Client: A glutamate on a loop of the Pseudoalteromonas thermostable hemolysin meets three side chains of my nanobody at once. How does the interface look?

Target: MTALVQNLGTEFAPLQLSWAEQNSSLRAALESDIHAGFRKAFDAQIKHFYPLLSEFRLTCGHCCLGLRLAGKHELFVEQYLRQDIEQAIQAHSVGQEFKGQHMRFEIAELGNLVSTNRKASLLHFIIVTQALTAYGVRYLTFAATSQVRALLSLLKVPVHVLADAADDIAVAADYGSYYQQQPKVCVVALSDAKLLIRETALFRRYANQYRSETEYLLEGLRHA

Starting nanobody: EVQLLESGGGEVQPGGSLRLSCAASGFTFSKYNMSWYRQAPGKQREWVSTIRANGGTSYAESVKGRFTISRDNAKNTLYLQMSSLRAEDTAVYYCATGPAGGGGPIGYYYDYWGQGTLVTVKP

Modelled complex:
Amino acid sequence: MTALVQNLGTEFAPLQLSWAEQNSSLRAALESDIHAGFRKAFDAQIKHFYPLLSEFRLTCGHCCLGLRLAGKHELFVEQYLRQDIEQAIQAHSVGQEFKGQHMRFEIAELGNLVSTNRKASLLHFIIVTQALTAYGVRYLTFAATSQVRALLSLLKVPVHVLADAADDIAVAADYGSYYQQQPKVCVVALSDAKLLIRETALFRRYANQYRSETEYLLEGLRHA
Amino acid sequence: EVQLLESGGGEVQPGGSLRLSCAASGFTFSKYNMSWYRQAPGKQREWVSTIRANGGTSYAESVKGRFTISRDNAKNTLYLQMSSLRAEDTAVYYCATGPAGGGGPIGYYYDYWGQGTLVTVKP
């Protein structure tokens, strides 16, 4: 019996995606997981987290990440650029133009990425692509280590490199061995990622399977 | 000891201009990213603009085209030139910096903040 929305919460299958904005009761747990993942992977001591944190969980592992929109936030990757992110993306146009005068609202940054399972990462990326596209974002930018770039290449994601993420910034010591993984500033046009999803039978099935998680993440994006 | 001192706030009519300054000491100014934030009464503090050690600048969409951030490394001074001011620009303006220069894979954080300077845009 589905008489009430709150009662429908007990009838919803548990979503495999959770998100937390800064005041959420789940926030501390996600921050702890991300902190531990960076410490384990890089001996890093990260102190700050993105405004929206997201976790996708399978029985065999999980993937955490953070999202923010450039319209309200300076982006982490801009510290490696001689120009702002919108100008850097325009210089590396992927055949698309920004729709309007408020270009930074069409750009999202992904960071705080920690994963224990490749499939969880792929599914999380598919969900993020679909949710950001529905929100009106056209470009996703991030700093990607050689390991992350290799995964994206294996998946045939069309990635554009804007710059090296050089280790000459003041915080290099806080990130342990992160810069030894040769991070680069990357951008993906979400239209290309969405096309890849539509044209790959397995990815299309995953996108269809996780529509509820996508709609849930879309609700969270107002906090990014 | 790191010290940041803002000045240049005041009252201005809509469409007017102001120039804010932030005098910095206690650290190697030229190596740090410097930012302006603002906080209107009853609202959360919001990012306005950043100028990086490499000279690159970024602006929140709400101020892009109206505000210009700059720095003078010889004088250890950060500036914000504000023009075409609107009522919604009324706020206390803070300069900020930190050991990270304001950035990391996790976002920006700032350990050091000035006391702020009030900008009031009338009507």

Consultant: That is target E74, numbering each chain sequentially rather than by an antibody scheme. Binder W47 lies against it, while T50 and Y108 hydrogen-bond to it. Binder S58 hydrogen-bonds to target E78, and binder K64 forms a salt bridge with target E86. However plausible, all structures and binding effects here are computed, not measured.

Client: What does P105K do? That CDR3 proline rests against target Y175.

Consultant: Predicted affinity is far higher, and this mutant becomes the template, the design that edits are made on. K105 only grazes target Q22, and the binder shifts. Removing the rigid proline may let the loop settle better, since the lysine's contacts explain little.

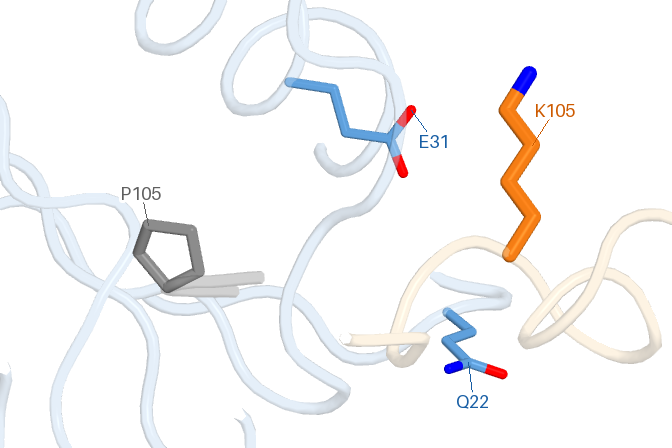
P105K near target Q22 and E31, with the old side chain gray, the new one orange and target residues blue. Only one of the repeated predictions is pictured each time, with dashes for its possible hydrogen bonds; a bond that most other predictions lack is treated as absent in the text.

Client: And R52H+T57K+P99Q? In CDR2, R52 lies along target E78 and Q79 and bonds to the E78 and Q83 backbone, while T57 brushes target D84. In CDR3, P99 contacts target V171.

Consultant: Predicted affinity is about level, so the template stays. H52 keeps the packing without the bonds, K57 skims target Q83 and D84, and Q99 hydrogen-bonds to target H48 and D174. The binder shifts and its S58 lets go of target E78, so gains may offset losses.

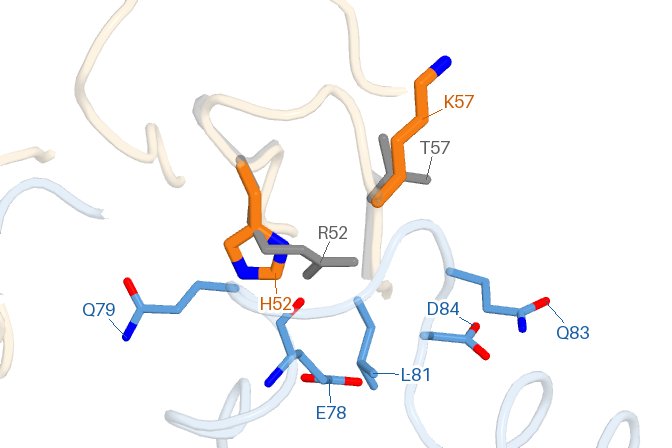
R52H and T57K with target E78, Q79, L81, Q83 and D84.

Client: What about A100L+G102W+G103L in CDR3? A100 lightly touches target F76, Q79 and V171, G102 grazes target H48 and R68, and G103 bonds backbone to backbone with target F49 and Y50.

Consultant: This mutant has far lower predicted affinity and is dropped. In a shifted pose, L103 has no stable contact, and L100 and W102 only skim the region around target V171. Three bulkier residues may distort the loop, but none can be blamed individually.

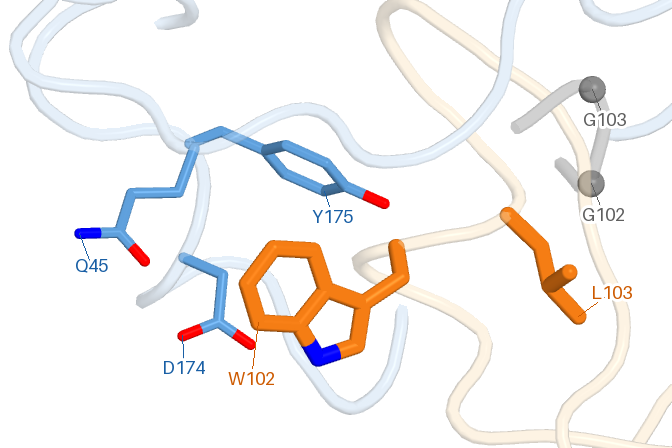
G102W and G103L with target Q45, D174 and Y175.

Client: How does T57I fare, where the threonine just reaches target D84?

Consultant: Predicted affinity is higher, making this the template. I57 only brushes target Q83 and D84. Elsewhere, binder E61 gains a backbone bond with target G71, and binder Y32 leaves target A170. Isoleucine might steady the CDR2 strand, though its contacts give no clear reason.

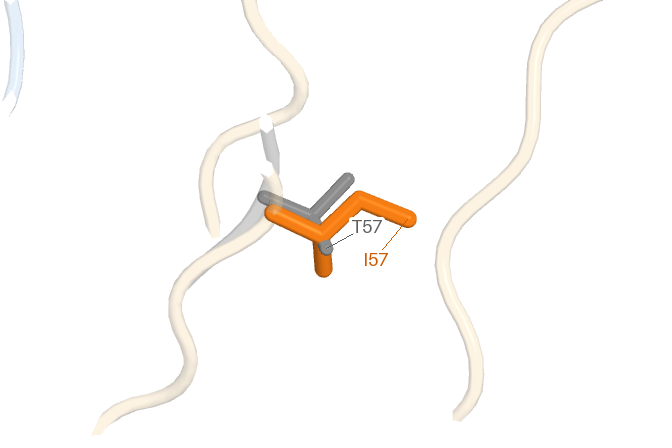
T57I, with no target residue close enough to draw.

Client: And A100G? The alanine now has no lasting contact with the target.

Consultant: There is little change in predicted affinity, and the template is retained. The pose shifts and G100 grazes target V171. The methyl group appears to matter little here.

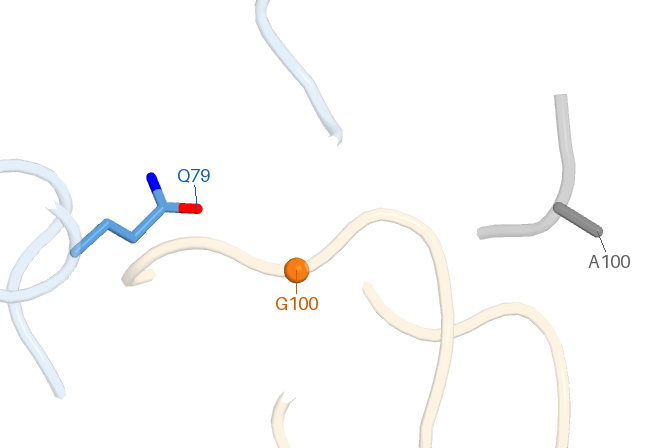
A100G with target Q79.

Client: What of G102Y+Y108N+Y110R in CDR3? G102 brushes target K47, Y108 brushes target H48, and Y110 hydrogen-bonds to target E74.

Consultant: Predicted affinity is roughly unchanged, so these edits are not kept. Y102 skims target H48 and F49, while N108 and R110 make no stable contact. Binder R52 gains a salt bridge with target E74, which may make up for the lost tyrosine bond.

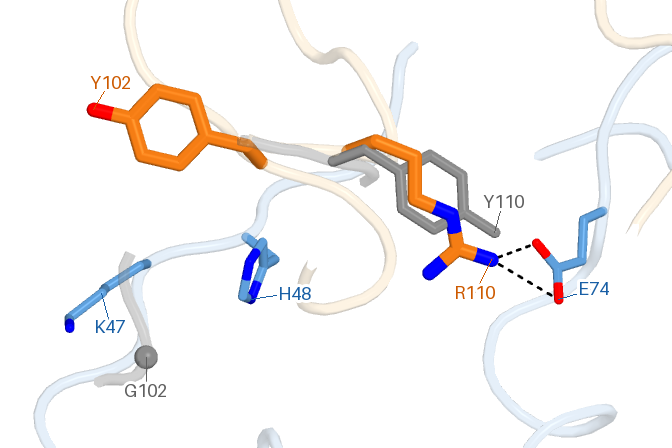
G102Y and Y110R with target K47, H48 and E74.

Client: Take I57K+S58N+Y110H. I57 grazes target Q83 and D84, S58 bonds to target E78, and Y110 to target E74.

Consultant: Predicted affinity is much lower, and the template stands. N58 still bonds to E78 and K57 brushes D84, but H110 loses E74. The binder shifts, and its R52 loses the bond to the target Q83 backbone. Weakening both CDR2 and CDR3 contacts may explain it, though the edits cannot be separated.

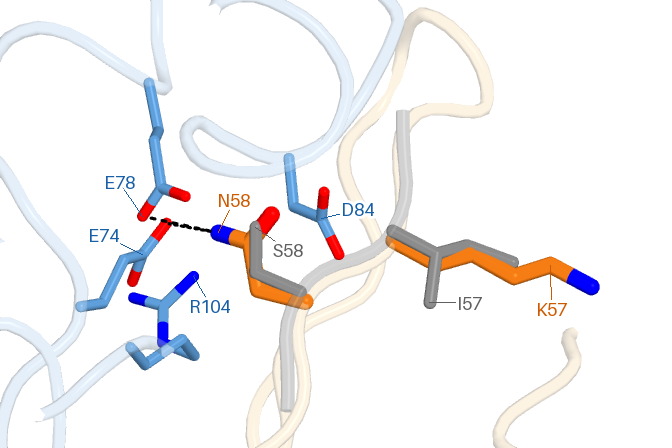
S58N and I57K with target E74, E78, D84 and R104.

Client: What about I57L, at that same light contact with target Q83 and D84?

Consultant: Leucine gives lower predicted affinity, so isoleucine stays. The contacts are the same and do not explain it. Since isoleucine also beats threonine, this position may prefer a side chain that is both nonpolar and branched next to the backbone.

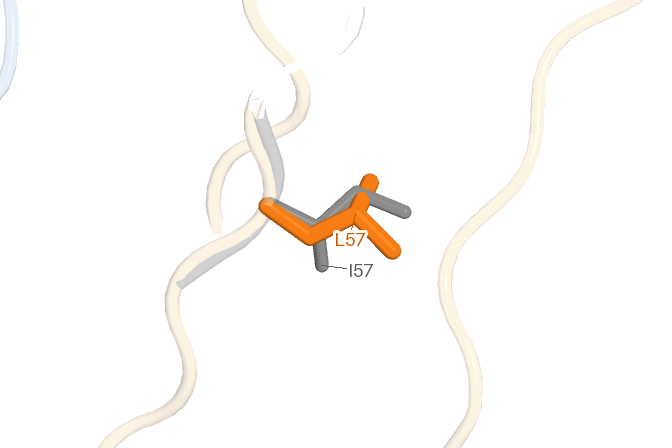
I57L, with no target residue near enough to show.

Client: And S58Y, at the serine that hydrogen-bonds to target E78?

Consultant: Predicted affinity is far lower, and the edit is discarded. The mutant cannot be placed reliably on the target, so its contacts are unknown. A large ring probably does not fit where the small hydroxyl meets the carboxylate.

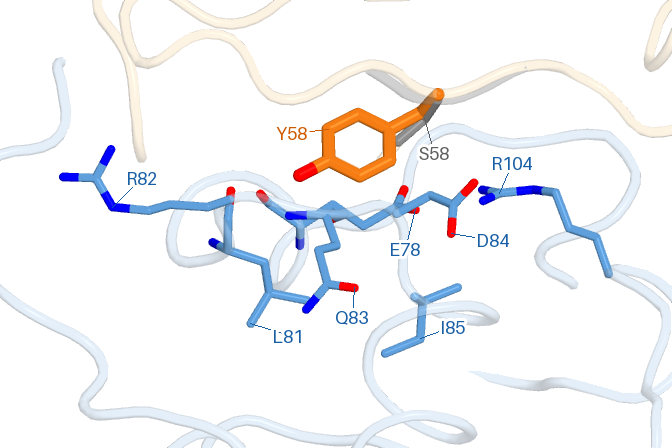
S58Y laid onto the template's pose, with target E78, L81, R82, Q83, D84, I85 and R104.

Client: How about P99K+A100G+I106D in CDR3? P99 sits against target A170, while A100 and I106 have no stable contact.

Consultant: Together they give higher predicted affinity and form the new template. K99 lies along target A170 and V171 and makes a salt bridge with D174. The G100 backbone bonds to target H48, and D106 grazes target Q22. Lysine plausibly suits this helix, offering a hydrocarbon stem to its nonpolar residues and a charge to its aspartate. Still, no single edit can take the credit, and A100G alone changes little.

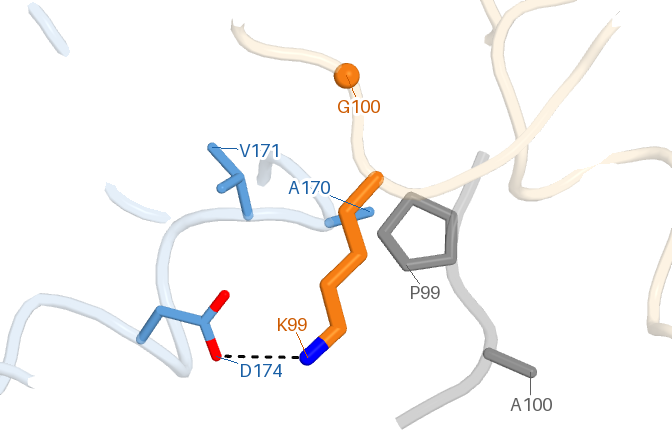
P99K and A100G with target A170, V171 and D174.

Client: What does Y32F do in CDR1, where the tyrosine is again against target A170?

Consultant: Predicted affinity hardly moves, and the template keeps tyrosine. F32 has no lasting contact, which suggests that this packing contributes little.

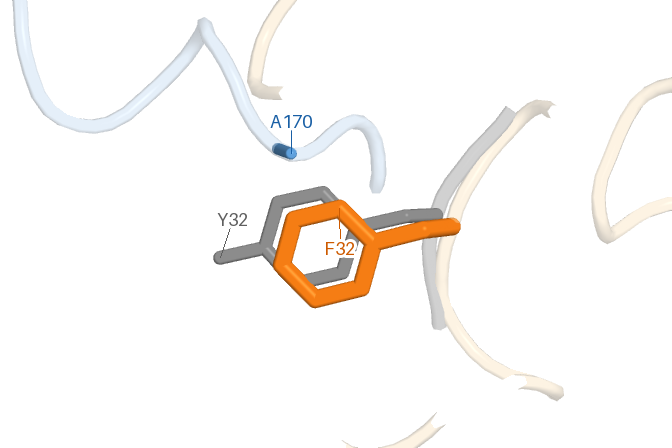
Y32F with target A170.

Client: And T50H+D106Y+G107S? T50 in CDR2 sits against target E74 and hydrogen-bonds to it, while D106 and G107 brush target Q22.

Consultant: The result is far lower predicted affinity, so the template is unchanged. No dependable pose emerges. Histidine may crowd target E74, but the two CDR3 edits could also upset their loop.

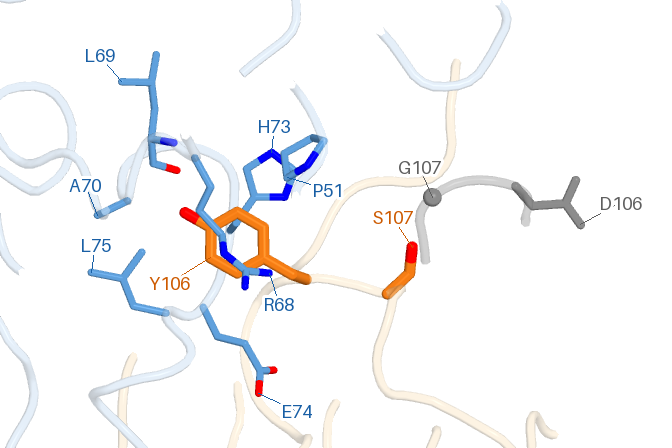
D106Y and G107S laid onto the template's pose, with target P51, R68, L69, A70, H73, E74 and L75.

Client: What about N54W? This CDR2 asparagine bonds to the target L81 backbone and rests against target R82, to which its own backbone also bonds.

Consultant: Predicted affinity is much lower, and N54 stays. The binder adopts a different pose, with W54 against target R57. Tryptophan probably cannot reproduce the small amide's fit against the target backbone.

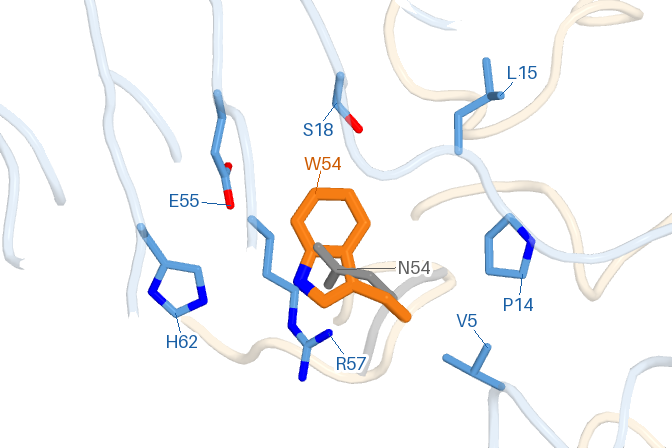
N54W in the mutant's pose, with target V5, P14, L15, S18, E55, R57 and H62.

Client: And G103L alone? The glycine pairs its backbone with that of target F49.

Consultant: Predicted affinity is about the same, and the edit is not adopted. L103 keeps the backbone bond and adds packing against target P51. Glycine therefore seems unnecessary here, at least in this template, so leucine need not be the cause of the loss in A100L+G102W+G103L.

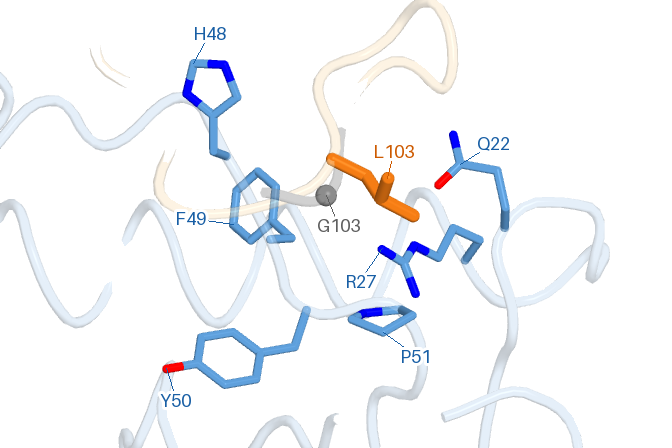
G103L with target Q22, R27, H48, F49, Y50 and P51.

Client: Which design comes out best overall?

Consultant: The one carrying T57I+P99K+A100G+P105K+I106D. Its predicted affinity is far higher than that of the start, and its interface is modelled with confidence.

Final nanobody: EVQLLESGGGEVQPGGSLRLSCAASGFTFSKYNMSWYRQAPGKQREWVSTIRANGGISYAESVKGRFTISRDNAKNTLYLQMSSLRAEDTAVYYCATGKGGGGGKDGYYYDYWGQGTLVTVKP

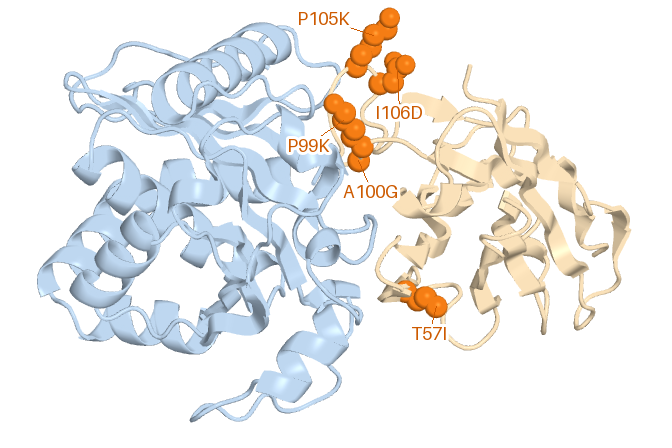
The final complex, with the target pale blue, the binder pale orange and side chains that differ from the start as orange spheres.

Client: So what does this target want from a binder?

Consultant: The predictions favor hydroxyl groups around its glutamates: binder S35, T50 and Y110 bond to target E74, with binder W47 and Y109 packed alongside, and binder S58 bonds to target E78. Binder R52 and N54 donate hydrogen bonds to the target backbone at E78, L81 and Q83. Binder lysines K64 and K99 pair with target E86 and D174.

They also favor isoleucine at binder position 57, lysine over proline at 105, and a CDR3 whose backbone at 100, 102 and 103 can reach target H48 and F49. They argue against large aromatics at binder positions 54 and 58, and against leucine at 57. Histidine at 50 and several bulky residues across 100 to 103 also warrant caution, though that evidence comes only from combined edits.